# Engineering a nanobody against a Tol-Pal-associated thioesterase

The target was the Tol-Pal system-associated acyl-CoA thioesterase from Pseudomonadota, and the binder was a 116-residue nanobody. All structures and binding effects described here were predicted by computation, and none was measured in a laboratory.

Target sequence: MSSLFEWPVRVYYEDTDAEGVVYYANYLKFYERTRTEWLRSLGISQEILKNKHNIIFVVKNVSIDYRRPALLDDELTVTAEVAQLKGASMLFEHTVLKEGDELNKCSVTIVCVDGKTIRPTAIPDEIAKKMRDGLAGN

Starting nanobody: EVQLQASGGGLVQAGGSLRLSCAASRSIADFFSLGWYRQAPGKQRELVASILSSGATIYPDSVKGRFAISRDNAENTVYLQMNSLKPEDTAVYYCNTADDDLNDFWGQGTQVTVSS

In silico complex, binder last:
């Protein structure tokens, strides 16, 4: 049983180069959108992050393995799961699928920082609990 | 454990410059953020400059354009160049490193005094 979150993405002209192939860096937007929607599904909106907790998320590291390109008008499924939590960071794993076929995988480390001091800060307990409940093997 | 040794403070006239150094006992590439903070008597410790592992730098408005943080990974040293110093910059300056697991380390601080 997987706790894998899935989000549909349609490839638009803006996502592609002149040949209709998704520009490799634009997958970062698909992953980020999926993480945002995953948090929203847990009740964690951008407003809550900013206004209640005064935190922001900063990308520390991204590793992407590309296997096959996505094309204009493709309907993709982008997955997200939290593979690891530290005190201030989250390791996300993403896969982009087209009709069940893996197009690429991504590991991205996101660090929670205080919006005023820009220091690594603890992931708020209510948010960390929701993320821990979503971890594989919990 | 990491030891941080800050140096370069002193007395300087308003409008002058100082360069602070912070030598670390191990690789600074291990940390998500490196920074300089200051604390004036009776005030809370405040951010002066931060540099993230990505290379992004952060400055509060009070020092932006006058202070510059930099790092030298080969020497395990973080620097703060302070230009156009003002009396309100007088404080003890502390260097700090932090990782993404809530471990952070502080140096003992170096006094900067800016006379008018």
């Amino acid at each position: 049983m997987s706790s894998l979150f899935e989000w549909p993405v349609r490839v638009y002209y803006e996502d592609t180069d002149a040949e209709g192939v998704v520009y490799y860096a634009n997958y970062l937007k698909f992953y980020e959108r999926t993480r945002t929607e995953w948090l929203r599904s847990l009740g964690i909106s951008q407003e809550i992050l900013k206004n209640k907790h005064n935190i922001i998320f900063v990308v520390k590291n991204v590793s992407i393995d590309y296997r096959r390109p996505a094309l204009l008008d493709d309907e993709l499924t982008v997955t997200a799961e939290v593979a690891q939590l530290k005190g201030a960071s989250m390791l996300f794993e993403h896969t982009v699928l087209k009709e069940g076929d893996e197009l690429n995988k991504c590991s991205v480390t996101i660090v929670c920082v205080d919006g005023k001091t820009i220091r690594p800060t603890a992931i708020p307990d209510e948010i960390a609990k929701k993320m821990r409940d979503g971890l594989a093997g919990n | 454990e990491v030891q941080l040794q800050a140096s370069g403070g002193g007395l300087v006239q308003a409008g002058g410059s100082l360069r602070l150094s912070c030598a670390a006992s191990r690789s600074i590439a291990d940390f998500f953020s490196l920074g300089w903070y200051r604390q004036a008597p009776g005030k809370q410790r405040e951010l002066v400059a931060s540099i993230l592992s990505s290379g992004a730098t952060i400055y509060p408005d009070s020092v932006k354009g006058r202070f510059a943080i930099s790092r030298d990974n080969a020497e395990n040293t973080v620097y703060l160049q302070m230009n156009s110093l003002k009396p309100e910059d007088t404080a003890v300056y502390y260097c700090n490193t932090a990782d993404d697991d809530l471990n952070d380390f502080w140096g003992q601080g170096t006094q900067v005094t800016v006379s008018s």

Residues are numbered sequentially along each chain, not by an antibody scheme. The site on the target combined strand residues, including the hydrophobic Val58, Val111 and Val113 and the polar Ser89, with the loop segments Lys86–Ala88 and Lys116–Ala122. Target Lys60, Lys86 and Arg119 gave it positive charge. The nanobody met this surface with all three CDRs and part of its framework. Each variant was made from, and compared with, the best design so far, called the parent.

Variant 1. Ser53→Leu in CDR2 was combined with Ala98→Gly in CDR3. The serine had grazed target Lys60, and the alanine had rested against target Pro120. The double substitution reduced predicted affinity and was discarded. Leucine added no substantial contact, glycine scarcely reached Pro120, and CDR3 lost hydrogen bonds to the backbone of target Ser89 and Gly87. Glycine may have loosened that loop, although neither edit was tested alone.

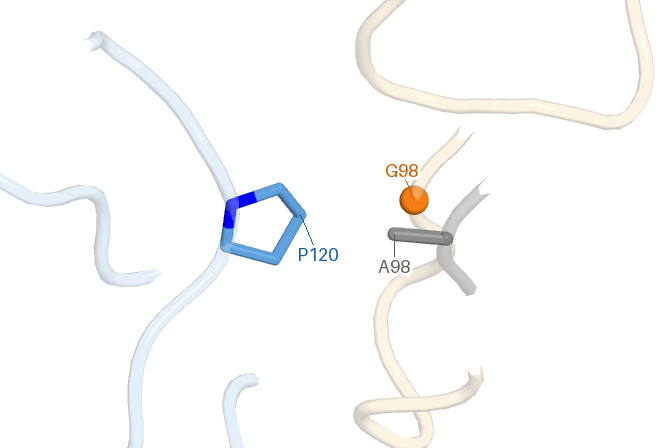
Ala98→Gly beside target Pro120, with the old side chain in gray, the new residue in orange and the target in blue. Throughout, dashed lines are the polar contacts of just the one model drawn; the text follows the consensus of the predictions, so the two can differ.

Variant 2. Ser33→Gln in CDR1 was paired with Leu52→Phe in CDR2. The serine had only brushed target Pro120, while the leucine had contacted target Ile118. In comparison to the parent, this binder showed a predicted gain in affinity, and it became the new parent. The glutamine lay against target Arg119 and Pro120, and the phenylalanine spanned target Val58, Val113 and Ile118. Binder Tyr37 traded its hydrogen bond to target Arg119 for one to the Thr117 backbone, while target Ile118 gained packing from binder Leu47 and a backbone hydrogen bond with binder Ser50. Fuller coverage of the site probably helped, but the credit could not be divided between the edits.

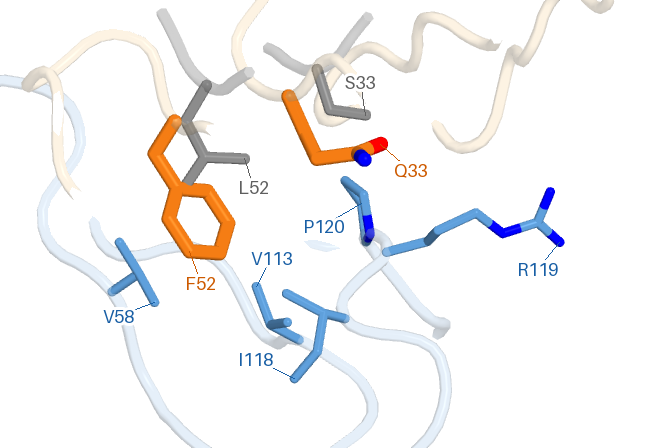
Leu52→Phe and Ser33→Gln with target Val58, Val113, Ile118, Arg119 and Pro120.

Variant 3. The Thr57→Pro variant was built from the parent by replacing a CDR2 residue that had no persistent target contact. It was predicted to be the stronger binder and was carried forward. Proline also stayed clear of the target, so contacts did not explain the gain. Its ring may have restrained CDR2 in a useful conformation.

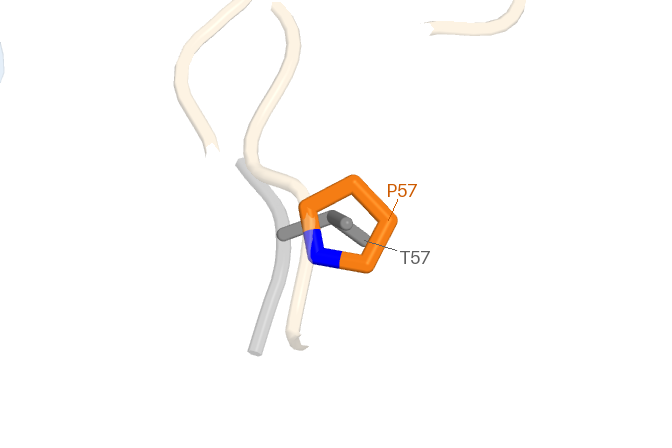
Thr57→Pro, with no target residue near enough to be drawn.

Variant 4. Ser53→Asp placed a negative charge at a CDR2 position that had no lasting contact in this parent. The mutation left modelled binding about the same, and the parent was retained. Aspartate found no partner either, suggesting that an acid gained little merely by being near a basic site.

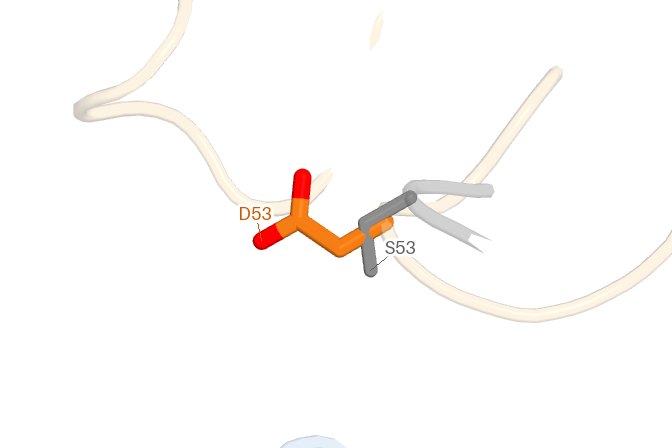
Ser53→Asp, with no target residue within drawing range.

Variant 5. Gln33→Ser and Phe52→Leu restored two starting residues. The glutamine had contacted target Arg119 and Pro120, and the phenylalanine target Val58, Val113 and Ile118. When the pair was tried, computed binding dropped, and the parent stood. Serine did not reach Arg119, nor leucine Val113. Despite some new contacts elsewhere, binder Tyr37 and Leu47 also lost interactions with the target loop. The larger pair appeared to fill the interface better.

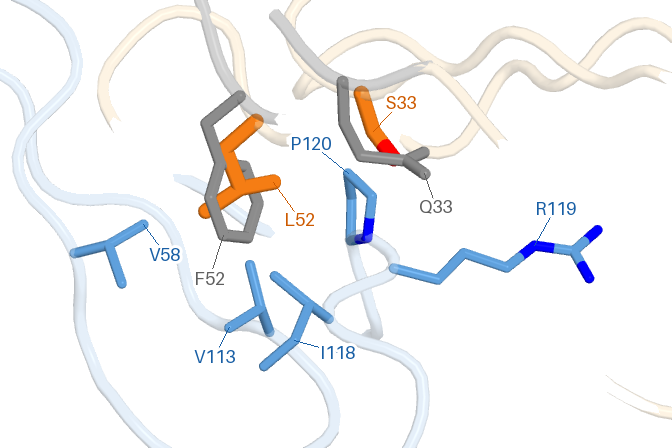
Phe52→Leu and Gln33→Ser with target Val58, Val113, Ile118, Arg119 and Pro120.

Variant 6. Phe52→Leu alone replaced the ring lying across target Val58, Val113 and Ile118. The substitution lowered predicted affinity and was not kept. Leucine lost Val113, although binder Phe32 now reached it. Binder Ser50 shifted its hydrogen bond from the backbone of target Ile118 to that of Thr117, while binder Tyr37 and Leu47 each lost an interaction. This isolated a contribution from Phe52, whose broad ring probably covered the hydrophobic patch and helped seat its neighbors.

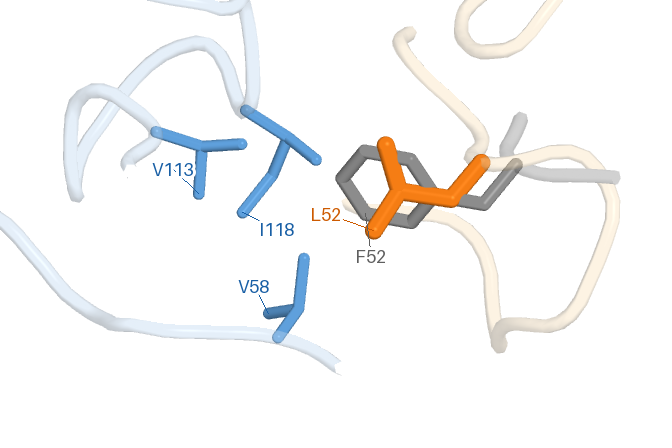
Phe52→Leu with target Val58, Val113 and Ile118.

Variant 7. Asp100→Arg reversed a charge in CDR3. The aspartate had formed a salt bridge with target Lys60, hydrogen-bonded to Ala88 and Ser89, and touched Val111. Relative to the parent, the variant showed a loss of predicted affinity and was set aside. Arginine kept the main-chain bond to target Ala88 but lost the Ser89 bond and brought positive charge beside Lys60. Binder Leu102 also came away from target Gly87 and Ala88. Exchanging attraction for repulsion was the likely cost.

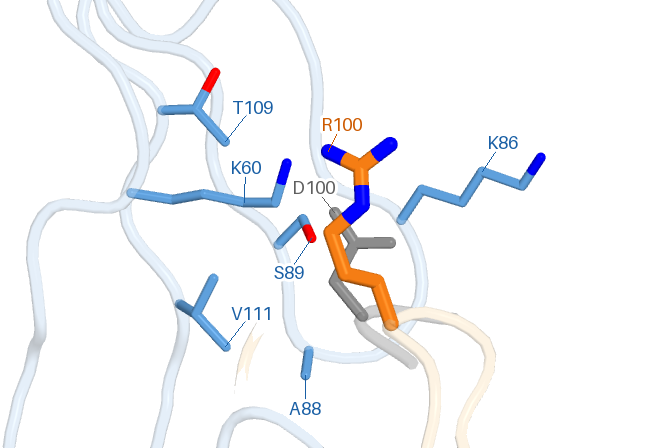
Asp100→Arg with target Lys60, Lys86, Ala88, Ser89, Thr109 and Val111.

Variant 8. Phe32→Leu and Gln33→Thr shortened adjacent CDR1 side chains. The phenylalanine had touched target Val58, Lys60, Val111 and Pro120, and the glutamine target Arg119 and Pro120. The variant was the weaker binder in the model, so the parent remained. Leucine kept only Val111 and Pro120, and threonine only Pro120. Reduced packing was a plausible cause, though either edit might have been responsible.

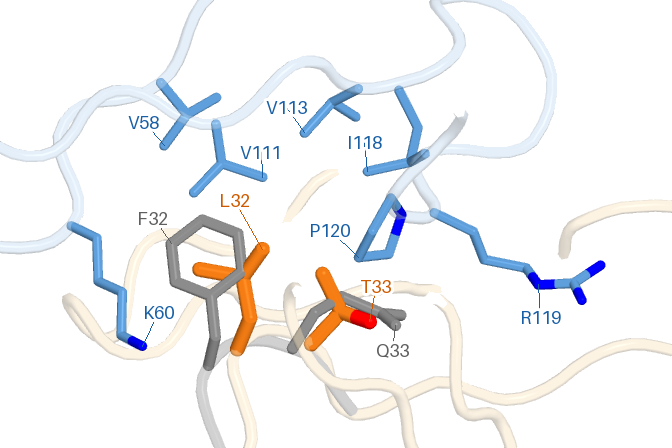
Phe32→Leu and Gln33→Thr with target residues including Val58, Lys60, Val111, Arg119 and Pro120.

Variant 9. Ser50→Gln lengthened a CDR2 side chain that had nestled against target Ile118 and hydrogen-bonded to its backbone. Engineered into the parent, the mutation greatly loosened predicted binding and was rejected. No reliable model of the complex emerged, so the new contacts were unknown. Glutamine may have been too long for a position so near the target backbone.

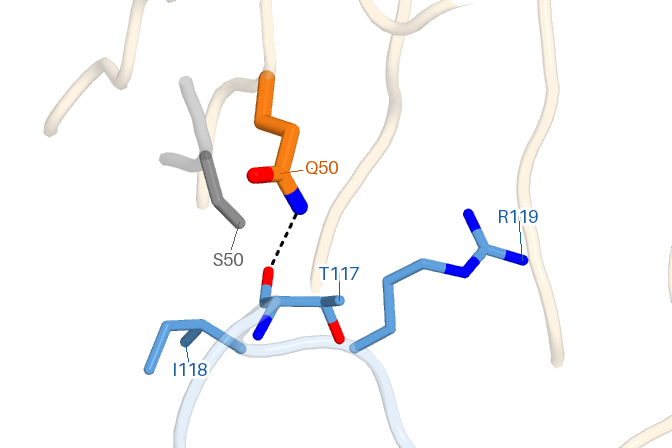
Ser50→Gln with target Thr117, Ile118 and Arg119.

Variant 10. Asn96→Arg altered a CDR3 residue that had only skimmed target Arg119. Binding fell sharply, according to the model, and the edit was dropped. The new arginine pressed against Arg119, placing like charges together. Binder Ser50 lost its hold on target Ile118, and binder Gln33 left target Pro120 and bonded to the Ile118 backbone. Repulsion and crowding probably both contributed.

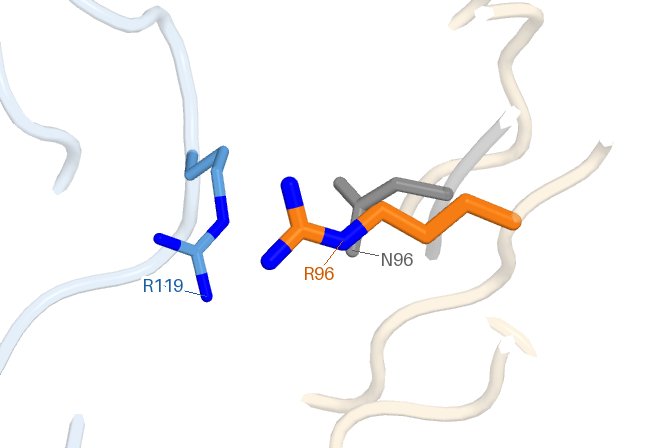
Asn96→Arg with target Arg119.

Variant 11. Asn96→Asp put an acid in place of the same asparagine, at the fringe of target Arg119. The substitution reduced expected affinity, and asparagine was retained. Aspartate did form a salt bridge with Arg119, but packing was lost between binder Tyr37 and that arginine, and between binder Phe32 and target Pro120. The ion pair apparently did not repay the lost packing or the cost of stripping water from a carboxylate.

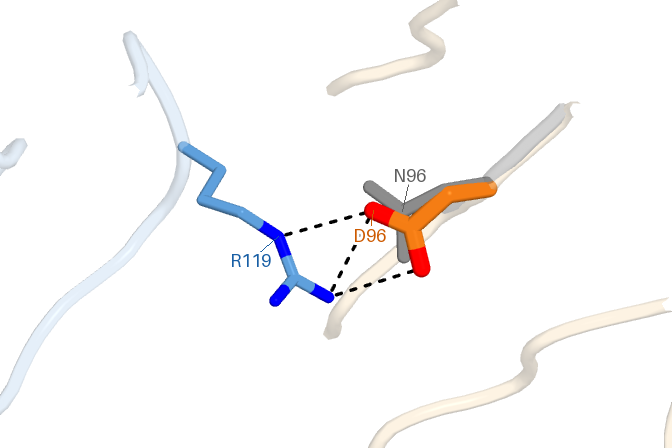
Asn96→Asp with target Arg119.

Variant 12. Ser50→Asp replaced the hydroxyl that had bonded to the backbone of target Ile118. Compared with the parent, this binder showed a large loss of predicted affinity and was discarded. Its placement on the target was too uncertain for contacts to be assigned. A carboxylate is bulkier than a hydroxyl and normally cannot donate a hydrogen bond, and either property could have mattered.

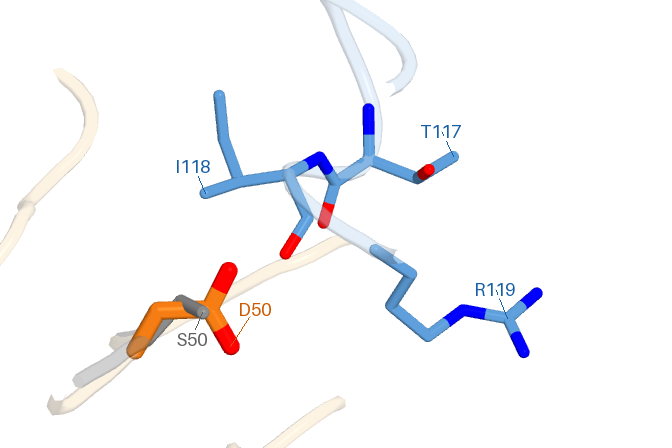
Ser50→Asp laid onto the earlier design's pose, with target Thr117, Ile118 and Arg119.

Variant 13. The Leu34→Gly variant removed a CDR1 side chain that had made no sustained contact with the target. It was computed to be the stronger binder and became the parent. Glycine made no such contact either, leaving the gain unexplained by the interface. Extra room or backbone freedom may have helped the neighboring binder residues Phe32 and Gln33 settle.

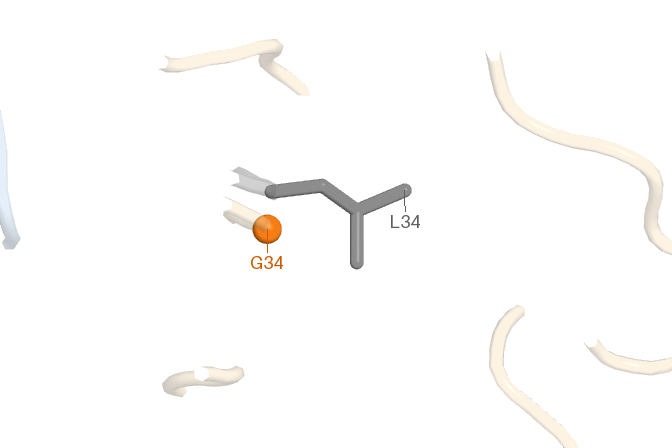
Leu34→Gly, with no target residue close enough to appear.

Variant 14. Gln33→Trp introduced a large aromatic group where glutamine had lain against target Arg119 and Pro120. The mutation markedly loosened modelled binding and was not adopted. Tryptophan kept both contacts, added target Ile118 and hydrogen-bonded to the Thr117 backbone, while binder Asn96 gained a bond to target Arg119. However, binder Tyr37 and Ser50 both lost their hydrogen bonds to the target backbone. The indole seemed to gain its contacts by displacing more valuable ones.

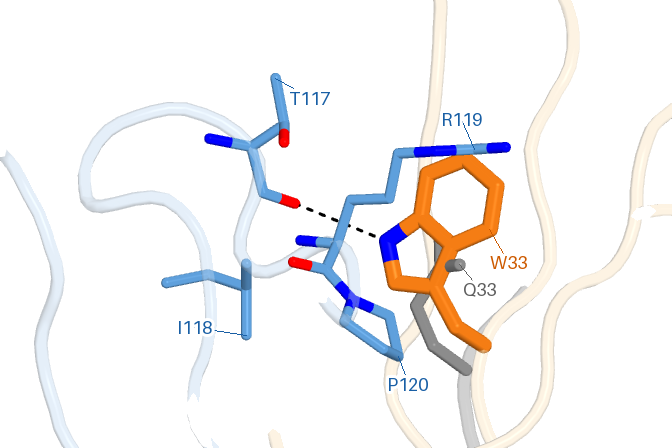
Gln33→Trp with target Thr117, Ile118, Arg119 and Pro120.

Variant 15. Ser50→Gly deleted the side chain that had touched target Ile118 and bonded to its backbone. Predicted binding declined, and serine stayed. Glycine had no stable contact with the target. The penalty was smaller than those of glutamine and aspartate in the previous parent, suggesting that losing the hydroxyl was costly and forcing in a larger group more so.

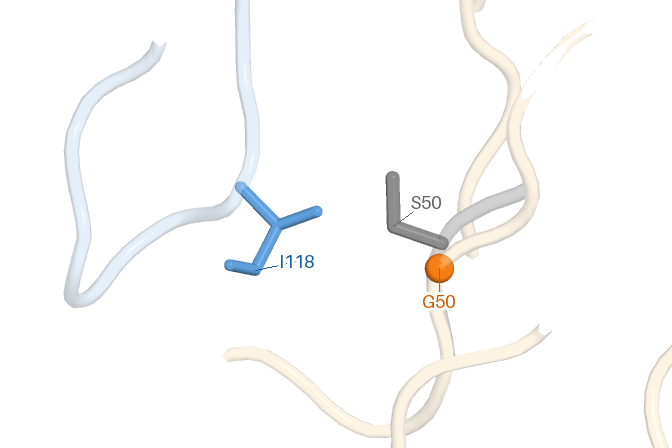
Ser50→Gly with target Ile118.

Variant 16. Phe32→Tyr added a hydroxyl to the ring that had contacted target Val58, Lys60, Val111, Val113 and Pro120. The substitution diminished predicted affinity, and the parent was kept. Tyrosine lost Val58 and Val113, probably because the ring shifted to keep its polar tip away from these hydrophobic side chains.

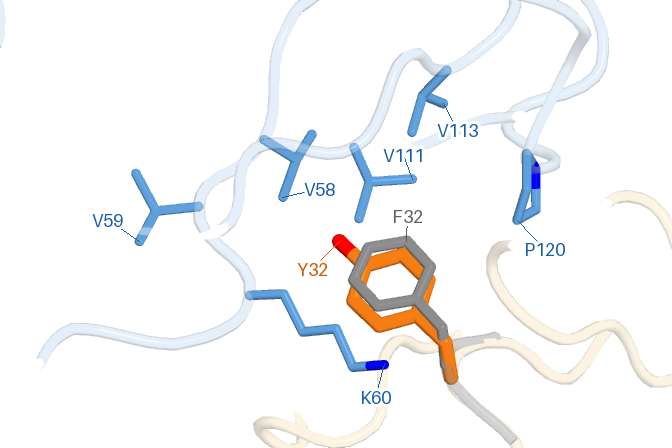
Phe32→Tyr with target Val58, Val59, Lys60, Val111, Val113 and Pro120.

The best design overall was variant 13, which carried Ser33→Gln, Leu34→Gly, Leu52→Phe and Thr57→Pro. It was predicted to bind far better than the starting nanobody, and its interface was modelled with confidence.

Final nanobody: EVQLQASGGGLVQAGGSLRLSCAASRSIADFFQGGWYRQAPGKQRELVASIFSSGAPIYPDSVKGRFAISRDNAENTVYLQMNSLKPEDTAVYYCNTADDDLNDFWGQGTQVTVSS

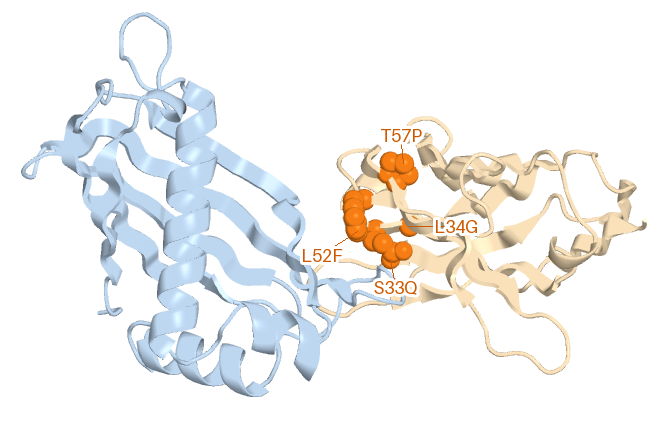
The final complex, with the target in pale blue, the binder in pale orange and the side chains that differ from the start as orange spheres.

Against this target, the predictions favored phenylalanine at binder positions 32 and 52, covering the patch formed by target Val58, Val111, Val113, Ile118 and Pro120. Along the target's Thr117–Pro120 loop, they favored a small hydroxyl at binder position 50, a moderately long polar side chain such as glutamine at 33, and neutral asparagine at 96, with binder Tyr37 bonded to the target backbone. Position 100 was better served by an acid, which in the final model paired with target Lys60 and Lys86. Binder Asp104 and Trp106 engaged target Arg119, and binder Asp101 and Leu102 contacted the target loops, although these four were never varied. Away from the interface, glycine at 34 and proline at 57 were preferred for uncertain reasons.

The predictions disfavored arginine beside target Lys60 or Arg119, either charge at binder position 96, tyrosine at 32, tryptophan at 33, leucine at 52, and every replacement tried for Ser50. They generally favored preserving the hydrophobic packing and the hydrogen bonds to the target backbone over adding new contacts at their expense.